# Mutating a minibinder against cyclic pyranopterin monophosphate synthase

The target, bacterial cyclic pyranopterin monophosphate synthase: MSDEKTFSHINASGQATMVDVGAKAVTAREAVACGRISMQAETIALLHRNALPKGNALEISRYAGIMAAKRTGELIPLCHPLGLDFVDVQITVASAHLEIEATARCHGKTGVEMEALTAVSVAALTLYDMCKAVDKTMVIGEIRLMKKTGGKSGEFVFVE

The starting minibinder: MSLDEEYEKLFEKYKDSEEGLERFQDELFRYVSTGKATEADLKVVKKFLLLVNEAKQKLEEEKQ

The two are predicted to dock like this:
Amino acid sequence: MSDEKTFSHINASGQATMVDVGAKAVTAREAVACGRISMQAETIALLHRNALPKGNALEISRYAGIMAAKRTGELIPLCHPLGLDFVDVQITVASAHLEIEATARCHGKTGVEMEALTAVSVAALTLYDMCKAVDKTMVIGEIRLMKKTGGKSGEFVFVE
Amino acid sequence: MSLDEEYEKLFEKYKDSEEGLERFQDELFRYVSTGKATEADLKVVKKFLLLVNEAKQKLEEEKQ
Repeated sequence: MSDEKTFSHINASGQATMVDVGAKAVTAREAVACGRISMQAETIALLHRNALPKGNALEISRYAGIMAAKRTGELIPLCHPLGLDFVDVQITVASAHLEIEATARCHGKTGVEMEALTAVSVAALTLYDMCKAVDKTMVIGEIRLMKKTGGKSGEFVFVE
Repeated sequence: MSLDEEYEKLFEKYKDSEEGLERFQDELFRYVSTGKATEADLKVVKKFLLLVNEAKQKLEEEKQ
């Protein structure tokens, strides 16, 4: 049991390095991440009616997030490339913001929390891009891990 | 038959109704959410997602 927390990306000489996972067992792994993008009510009305100049922002942003999850190993230098078994992005429309939720699963030697977080982040950026012609006030925020399972440290669940 | 050819047939089948386009869109997402889509498949899915989006906009404009 390890009660000491250390930076797993730093070797004994203090240099950043990728975590060696060669001896770890392959397990089923899941992560759920969330985030938000705030918008003016007018922007949300246009988005809800599919009336934005660039088209259907919700579905385009879902696709972008899913693709980003699959490419996380190319984007985050110290993340291991992973073959995901499943990834999806759901976007919920509220009165003054959109809630973004991403779920990623794999069978592998490392967790998928970065894949879920990357999916949320890129979906949010895509929503920003789709809406920026009509809204200059948007804020992306609250990107956080909500849940992960299947790792050595056990289940994590975010408590608000 | 390539995925592009298969999806072209499905798009032509469904493009004239909102319900049909929603069904095709759901299929695109079902496939892309799996680990089975290749890099080439992802490009094809993107192409047809954009075509579905364009078709849905045309149908909405016709209702106005």

All structures and binding outcomes here are computed predictions, and none has been measured.

1. Q: Is the effect of the binder mutations p.Val45Met and p.Asn53His on predicted affinity positive, negative, or null? A: Negative, so the starting design remains the baseline, the best design so far. In the binder's third helix, Met45 rests against target Tyr63 as valine does. Binder Asn53 touches target Gly55 and Asn56 and hydrogen-bonds to the Asn56 backbone, whereas His53 keeps only the Gly55 contact. Binder Leu49 gains a contact with target Ile60. Either mutation could be responsible for the decline.

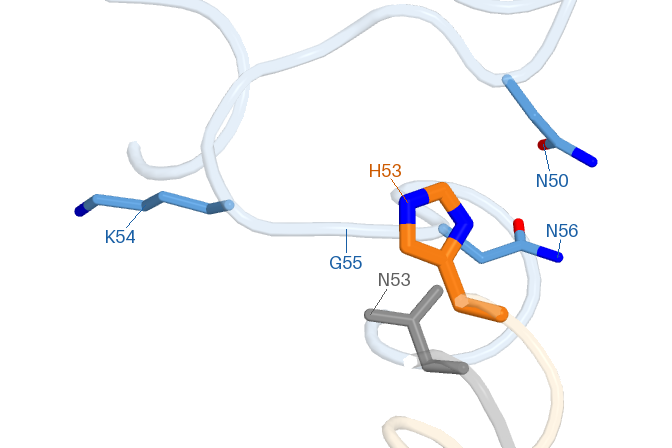
Binder mutation p.Asn53His near target Lys54, Gly55 and Asn56, with the old side chain gray, the new one orange and target residues blue. The close-ups each come from a single predicted structure, whose polar contacts are dashed; only those that persist from model to model count as bonds in the text.

2. Q: What is p.Phe29Met likely to do to binding? A: Likely nothing: the prediction is about level, and the baseline stays. In the binder's second helix, Phe29 lies against target Glu59, Arg62, Tyr63 and Ile66. Methionine keeps only Arg62 and Tyr63, which suggests that a flexible nonpolar chain can cover the important part of this patch without an aromatic ring.

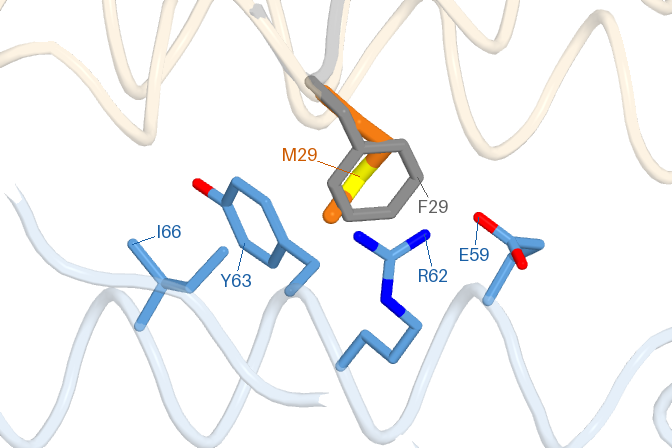
Binder mutation p.Phe29Met beside target Glu59, Arg62, Tyr63 and Ile66.

3. Q: Were the binder to carry p.Gln25Ile and p.Phe29Gln, how would it fare against the target? A: Far worse than the baseline in the prediction, so neither is kept. In the baseline, binder Gln25 and Phe29 sit a helical turn apart, and both touch target Glu59. The variant cannot be placed reliably, leaving its contacts unknown. A polar amide may suit the surface of target Tyr63 and Ile66 poorly, but this trial cannot separate the mutations.

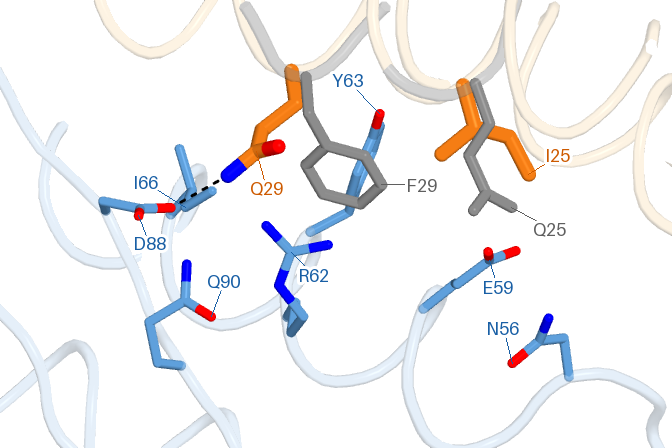
Binder mutations p.Gln25Ile and p.Phe29Gln with target Glu59, Arg62, Tyr63 and Ile66.

4. Q: Is the predicted effect of p.Ser33Leu with p.Leu42Ser positive, negative, or null? A: Strongly negative, and the baseline stands. Binder Ser33 meets a target strand, touching Phe86 and hydrogen-bonding to the Val87 backbone through both its own backbone and its hydroxyl. Binder Leu42 leans on target Lys70, and its backbone bonds to target Tyr63. No dependable complex emerges for the variant. Losing the hydroxyl at 33 or the nonpolar bulk at 42 could each be costly.

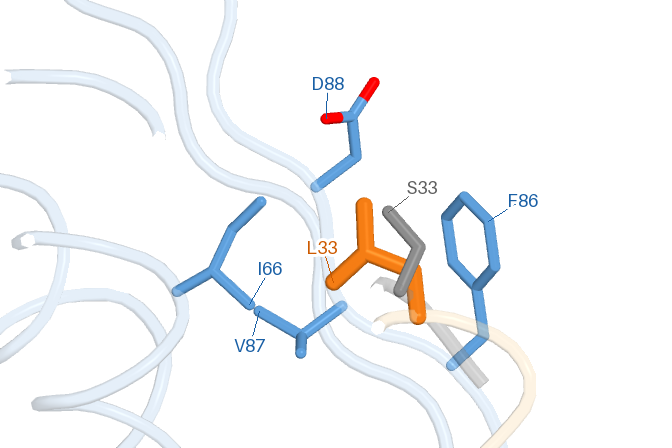
Binder mutation p.Ser33Leu, overlaid on the baseline pose, near target Phe86, Val87 and Asp88.

5. Q: What are p.Leu42Lys and p.Val45Leu likely to do to binding? A: They are predicted to diminish it greatly, and both are dropped. The original third-helix residues contact target Tyr63, with Leu42 also against target Lys70, but the variant's position is uncertain. Lysine would bring positive charge near target Lys70 and Arg71, and leucine might crowd Tyr63. Both explanations are inferences.

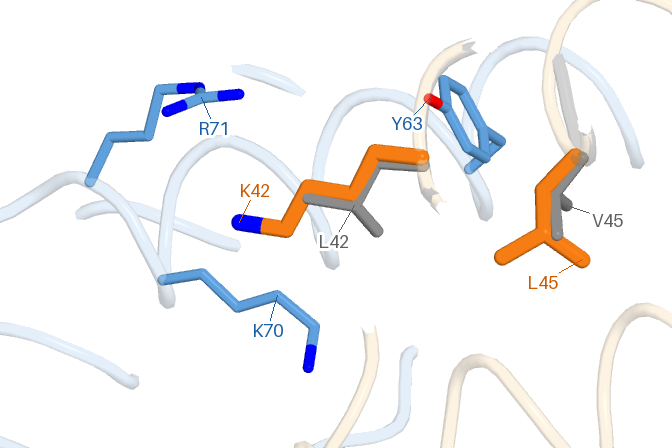
Binder mutations p.Leu42Lys and p.Val45Leu, overlaid on the baseline pose, with target Tyr63, Lys70 and Arg71.

6. Q: Were the binder to carry p.Phe29Leu, how would it compare with the baseline? A: It is predicted to bind less well, so phenylalanine stays. Binder Leu29 keeps target Glu59 and Tyr63 but loses Arg62 and Ile66, while binder Gln25 gains a hydrogen bond to target Asn56. Methionine also gives up Ile66 yet holds Arg62 at no evident cost, so reaching Arg62 may be what the shorter, branched leucine lacks.

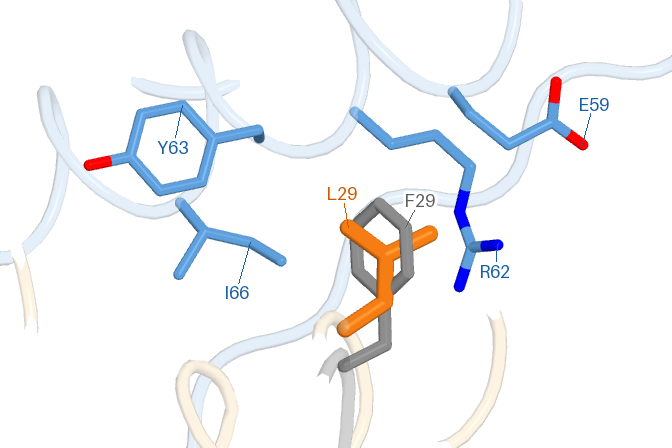
Binder mutation p.Phe29Leu beside target Glu59, Arg62, Tyr63 and Ile66.

7. Q: Is the effect of p.Phe29Ile and p.Ser33Ala on computed affinity positive, negative, or null? A: Negative by a wide margin, leaving the baseline unchanged. There is no trustworthy structure to inspect. Isoleucine may share leucine's limited reach across the target helix, and alanine lacks the hydroxyl that bonds to target Val87. Their separate costs are unknown.

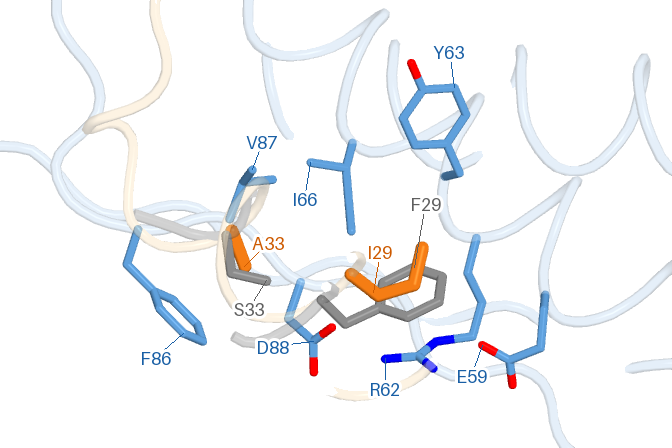
Binder mutations p.Phe29Ile and p.Ser33Ala with target Arg62, Tyr63, Phe86 and Val87.

8. Q: What is p.Leu50Met likely to do to binding? A: Little or nothing is predicted to change, and it is not adopted. Leu50, in the binder's third helix, only grazes target Ile60, while the longer methionine settles against it. A fuller nonpolar contact does not necessarily make a better design.

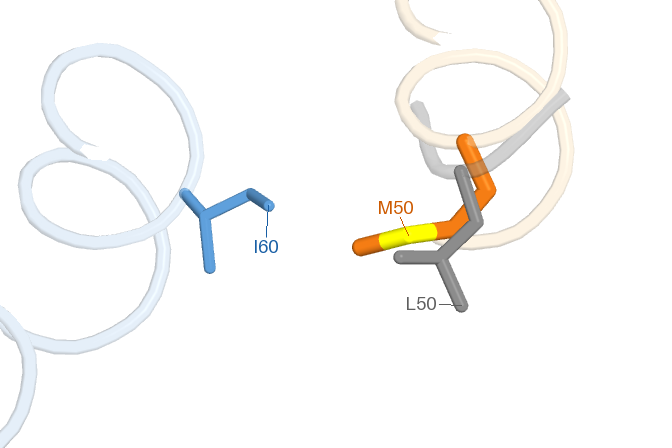
Binder mutation p.Leu50Met next to target Ile60.

9. Q: Were the binder to carry p.Phe29Met and p.Lys46Leu, how would it fare? A: Better than the baseline in the prediction, and both are carried forward. Binder Met29 again touches target Arg62 and Tyr63. Leu46, in the third helix, lies against Tyr63 as lysine does, and binder Asn53 loses its hydrogen bond to the target Asn56 backbone. Since p.Phe29Met alone is neutral, the gain probably comes from p.Lys46Leu or from the pairing. Leucine may give the tyrosine ring a nonpolar neighbor without the cost of partly burying a charge.

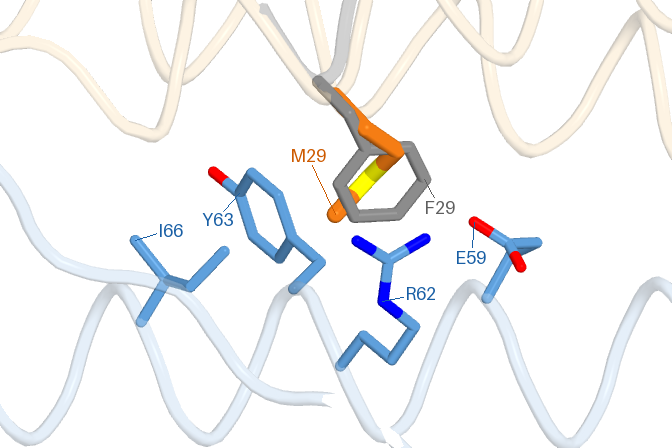
Binder mutation p.Phe29Met with target Glu59, Arg62, Tyr63 and Ile66.

10. Q: On this baseline, is the predicted effect of p.Gln25Arg and p.Ser33Tyr positive, negative, or null? A: Sharply negative, and neither is retained. The baseline's Gln25 touches target Glu59 and its Ser33 bonds to target Val87, but the variant has no clear binding arrangement. Although arginine could in principle pair with Glu59, tyrosine may be too large to sit so close to the strand. Neither mutation is tested alone.

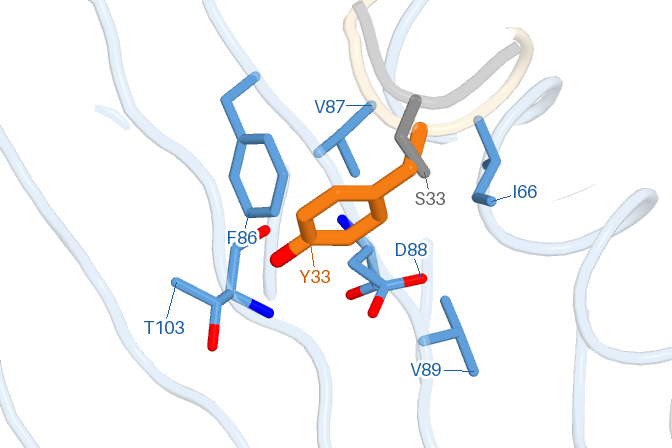
Binder mutation p.Ser33Tyr, overlaid on the baseline pose, near target Ile66, Phe86, Val87 and Asp88.

11. Q: What are p.Asn53Tyr and p.Glu60Leu likely to do to binding? A: They are expected to weaken it severely, so the baseline holds. Both sit in the binder's third helix, where Asn53 touches target Asn56 and Glu60 has no consistent partner. The variant is not placed with confidence. A large ring may fit the target loop poorly, though an indirect cost of replacing the glutamate is also possible.

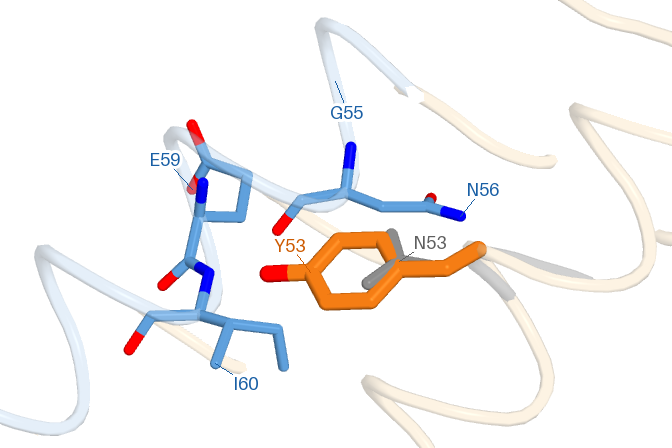
Binder mutation p.Asn53Tyr, overlaid on the baseline pose, near target Gly55, Asn56, Glu59 and Ile60.

12. Q: Were the binder to carry p.Gly35Met and p.Asn53His, how would it compare with the baseline? A: Far worse, as modelled, and both are discarded. Gly35, in the binder loop after the second helix, makes a backbone-to-backbone hydrogen bond with target Asp85. Glycine allows backbone angles that methionine may resist, and histidine may fit less well beside target Asn56. Without a reliable complex, neither idea can be checked.

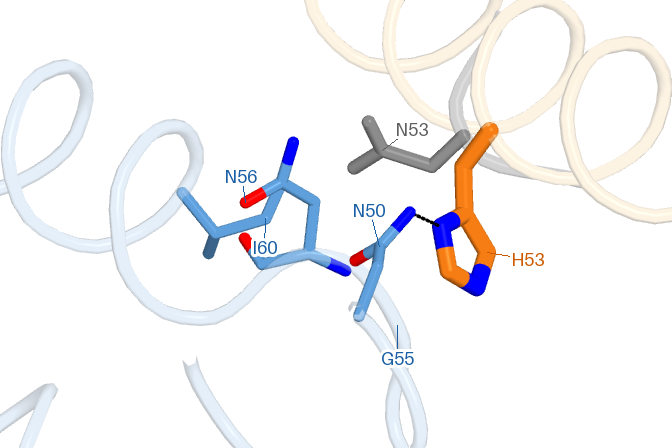
Binder mutation p.Asn53His with target Asn50, Gly55, Asn56 and Ile60.

13. Q: Is the effect of p.Gly35Val and p.Glu54Thr on predicted affinity positive, negative, or null? A: Negative, so the baseline is kept. The backbone of binder Val35 bonds to target Lys70 instead of Asp85. Binder Thr34 loses its own bond to Lys70 and touches target Phe86, while binder Lys36 gains a contact with target Gly83 and a salt bridge to Asp85. Binder position 54 has no stable contact before or after. The rearranged loop contacts are a plausible cause, though threonine may also destabilize the third helix.

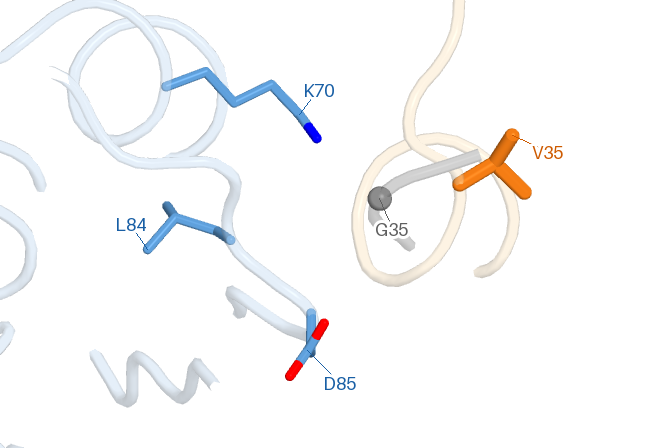
Binder mutation p.Gly35Val near target Lys70, Leu84 and Asp85.

14. Q: What are p.Val32Trp and p.Asn53Leu likely to do to binding? A: Predicted binding falls steeply, and neither is taken up. Val32, in the binder's second helix, nestles against target Tyr63 and Ile66, with its backbone bonded to target Lys70. Tryptophan may overfill that space, while leucine removes a polar group beside target Asn56. The variant's placement is too doubtful to tell which matters.

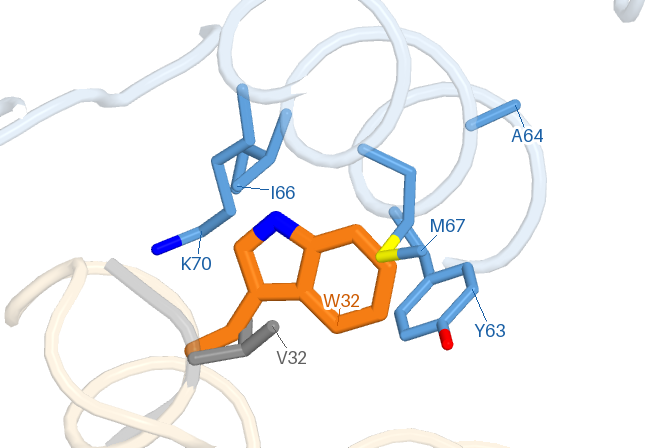
Binder mutation p.Val32Trp, overlaid on the baseline pose, among target Tyr63, Ile66, Met67 and Lys70.

15. Q: Were the binder to carry p.Thr34Ser and p.Asn53Phe, how would it fare? A: Much worse in the prediction, so the baseline continues. In the baseline, loop residue Thr34 bonds to target Lys70 through its backbone, which serine could also do. Phenylalanine in place of a small amide beside target Asn56 is the more drastic change, but this trial yields no credible complex and does not isolate it.

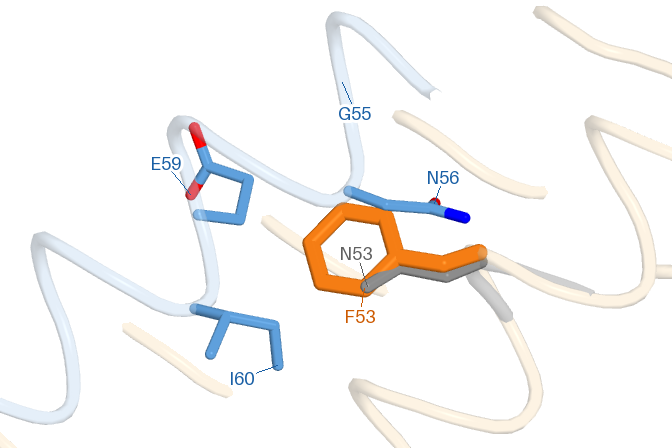
Binder mutation p.Asn53Phe, overlaid on the baseline pose, near target Gly55, Asn56, Glu59 and Ile60.

16. Q: Is the effect of p.Val45Gly on computed affinity positive, negative, or null? A: Positive, and it joins the baseline. Binder Val45 presses on target Tyr63, whereas glycine hardly reaches it. In exchange, binder Leu28 now contacts Tyr63, the backbone of binder Leu46 hydrogen-bonds to it, and binder Leu49 meets target Glu59. Glycine usually costs helix stability, but here removing the side chain may let the tyrosine settle deeper between the binder's helices. That would also fit the poor results of the pairs containing Met45 or Leu45.

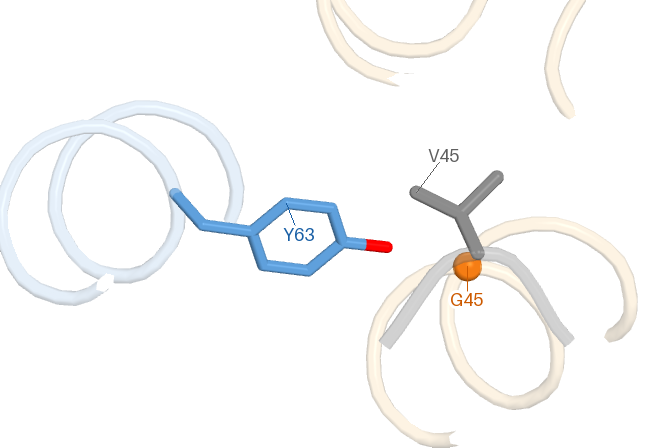
Binder mutation p.Val45Gly next to target Tyr63.

17. Q: What is p.Thr34Ser likely to do to binding? A: Likely nothing, by the prediction, so threonine stays. Binder Ser34 keeps the backbone hydrogen bond to target Lys70, and threonine's methyl group appears dispensable. This points to p.Asn53Phe as the main problem in trial 15, although the baseline has since changed.

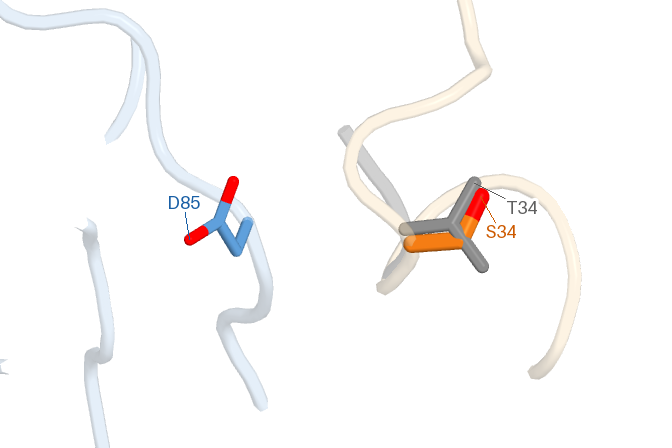
Binder mutation p.Thr34Ser near target Asp85.

The best design carries p.Phe29Met, p.Val45Gly and p.Lys46Leu. It is predicted to bind far better than the starting design, and its interface is modelled with confidence.

Its sequence: MSLDEEYEKLFEKYKDSEEGLERFQDELMRYVSTGKATEADLKVGLKFLLLVNEAKQKLEEEKQ

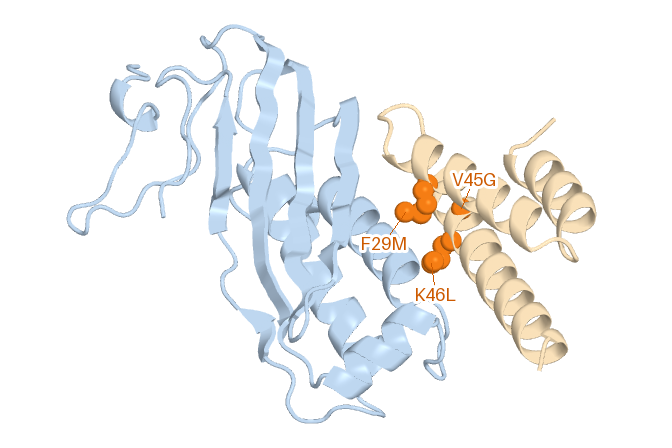
The whole final complex, with the target pale blue, the binder pale orange and the side chains that differ from the start as orange spheres.

The predictions favor a binder that surrounds target Tyr63 with nonpolar side chains while leaving it room. Binder Leu28, Met29, Val32, Leu46 and Leu49 supply that lining, and the backbones of Leu42 and Leu46 hydrogen-bond to the tyrosine. Glycine is preferred to valine at binder position 45, and leucine apparently to lysine at 46. Position 29 accepts methionine or phenylalanine, both of which reach target Arg62, while leucine does less well.

Around this center, the predictions favor keeping the binder's small and polar residues: Ser33 and Gly35 bonded to the target strand at Val87 and Asp85, Glu39 paired with target Arg71, and Asn53, which in the final design bonds to the backbones of target Lys54 and Asn56. Binder position 34 takes threonine or serine. The changes to avoid are added bulk at binder positions 32, 35 and 45, a polar or charged residue at 42, and replacement of Ser33 or Asn53, though all of these warnings rest on mutations tried in pairs.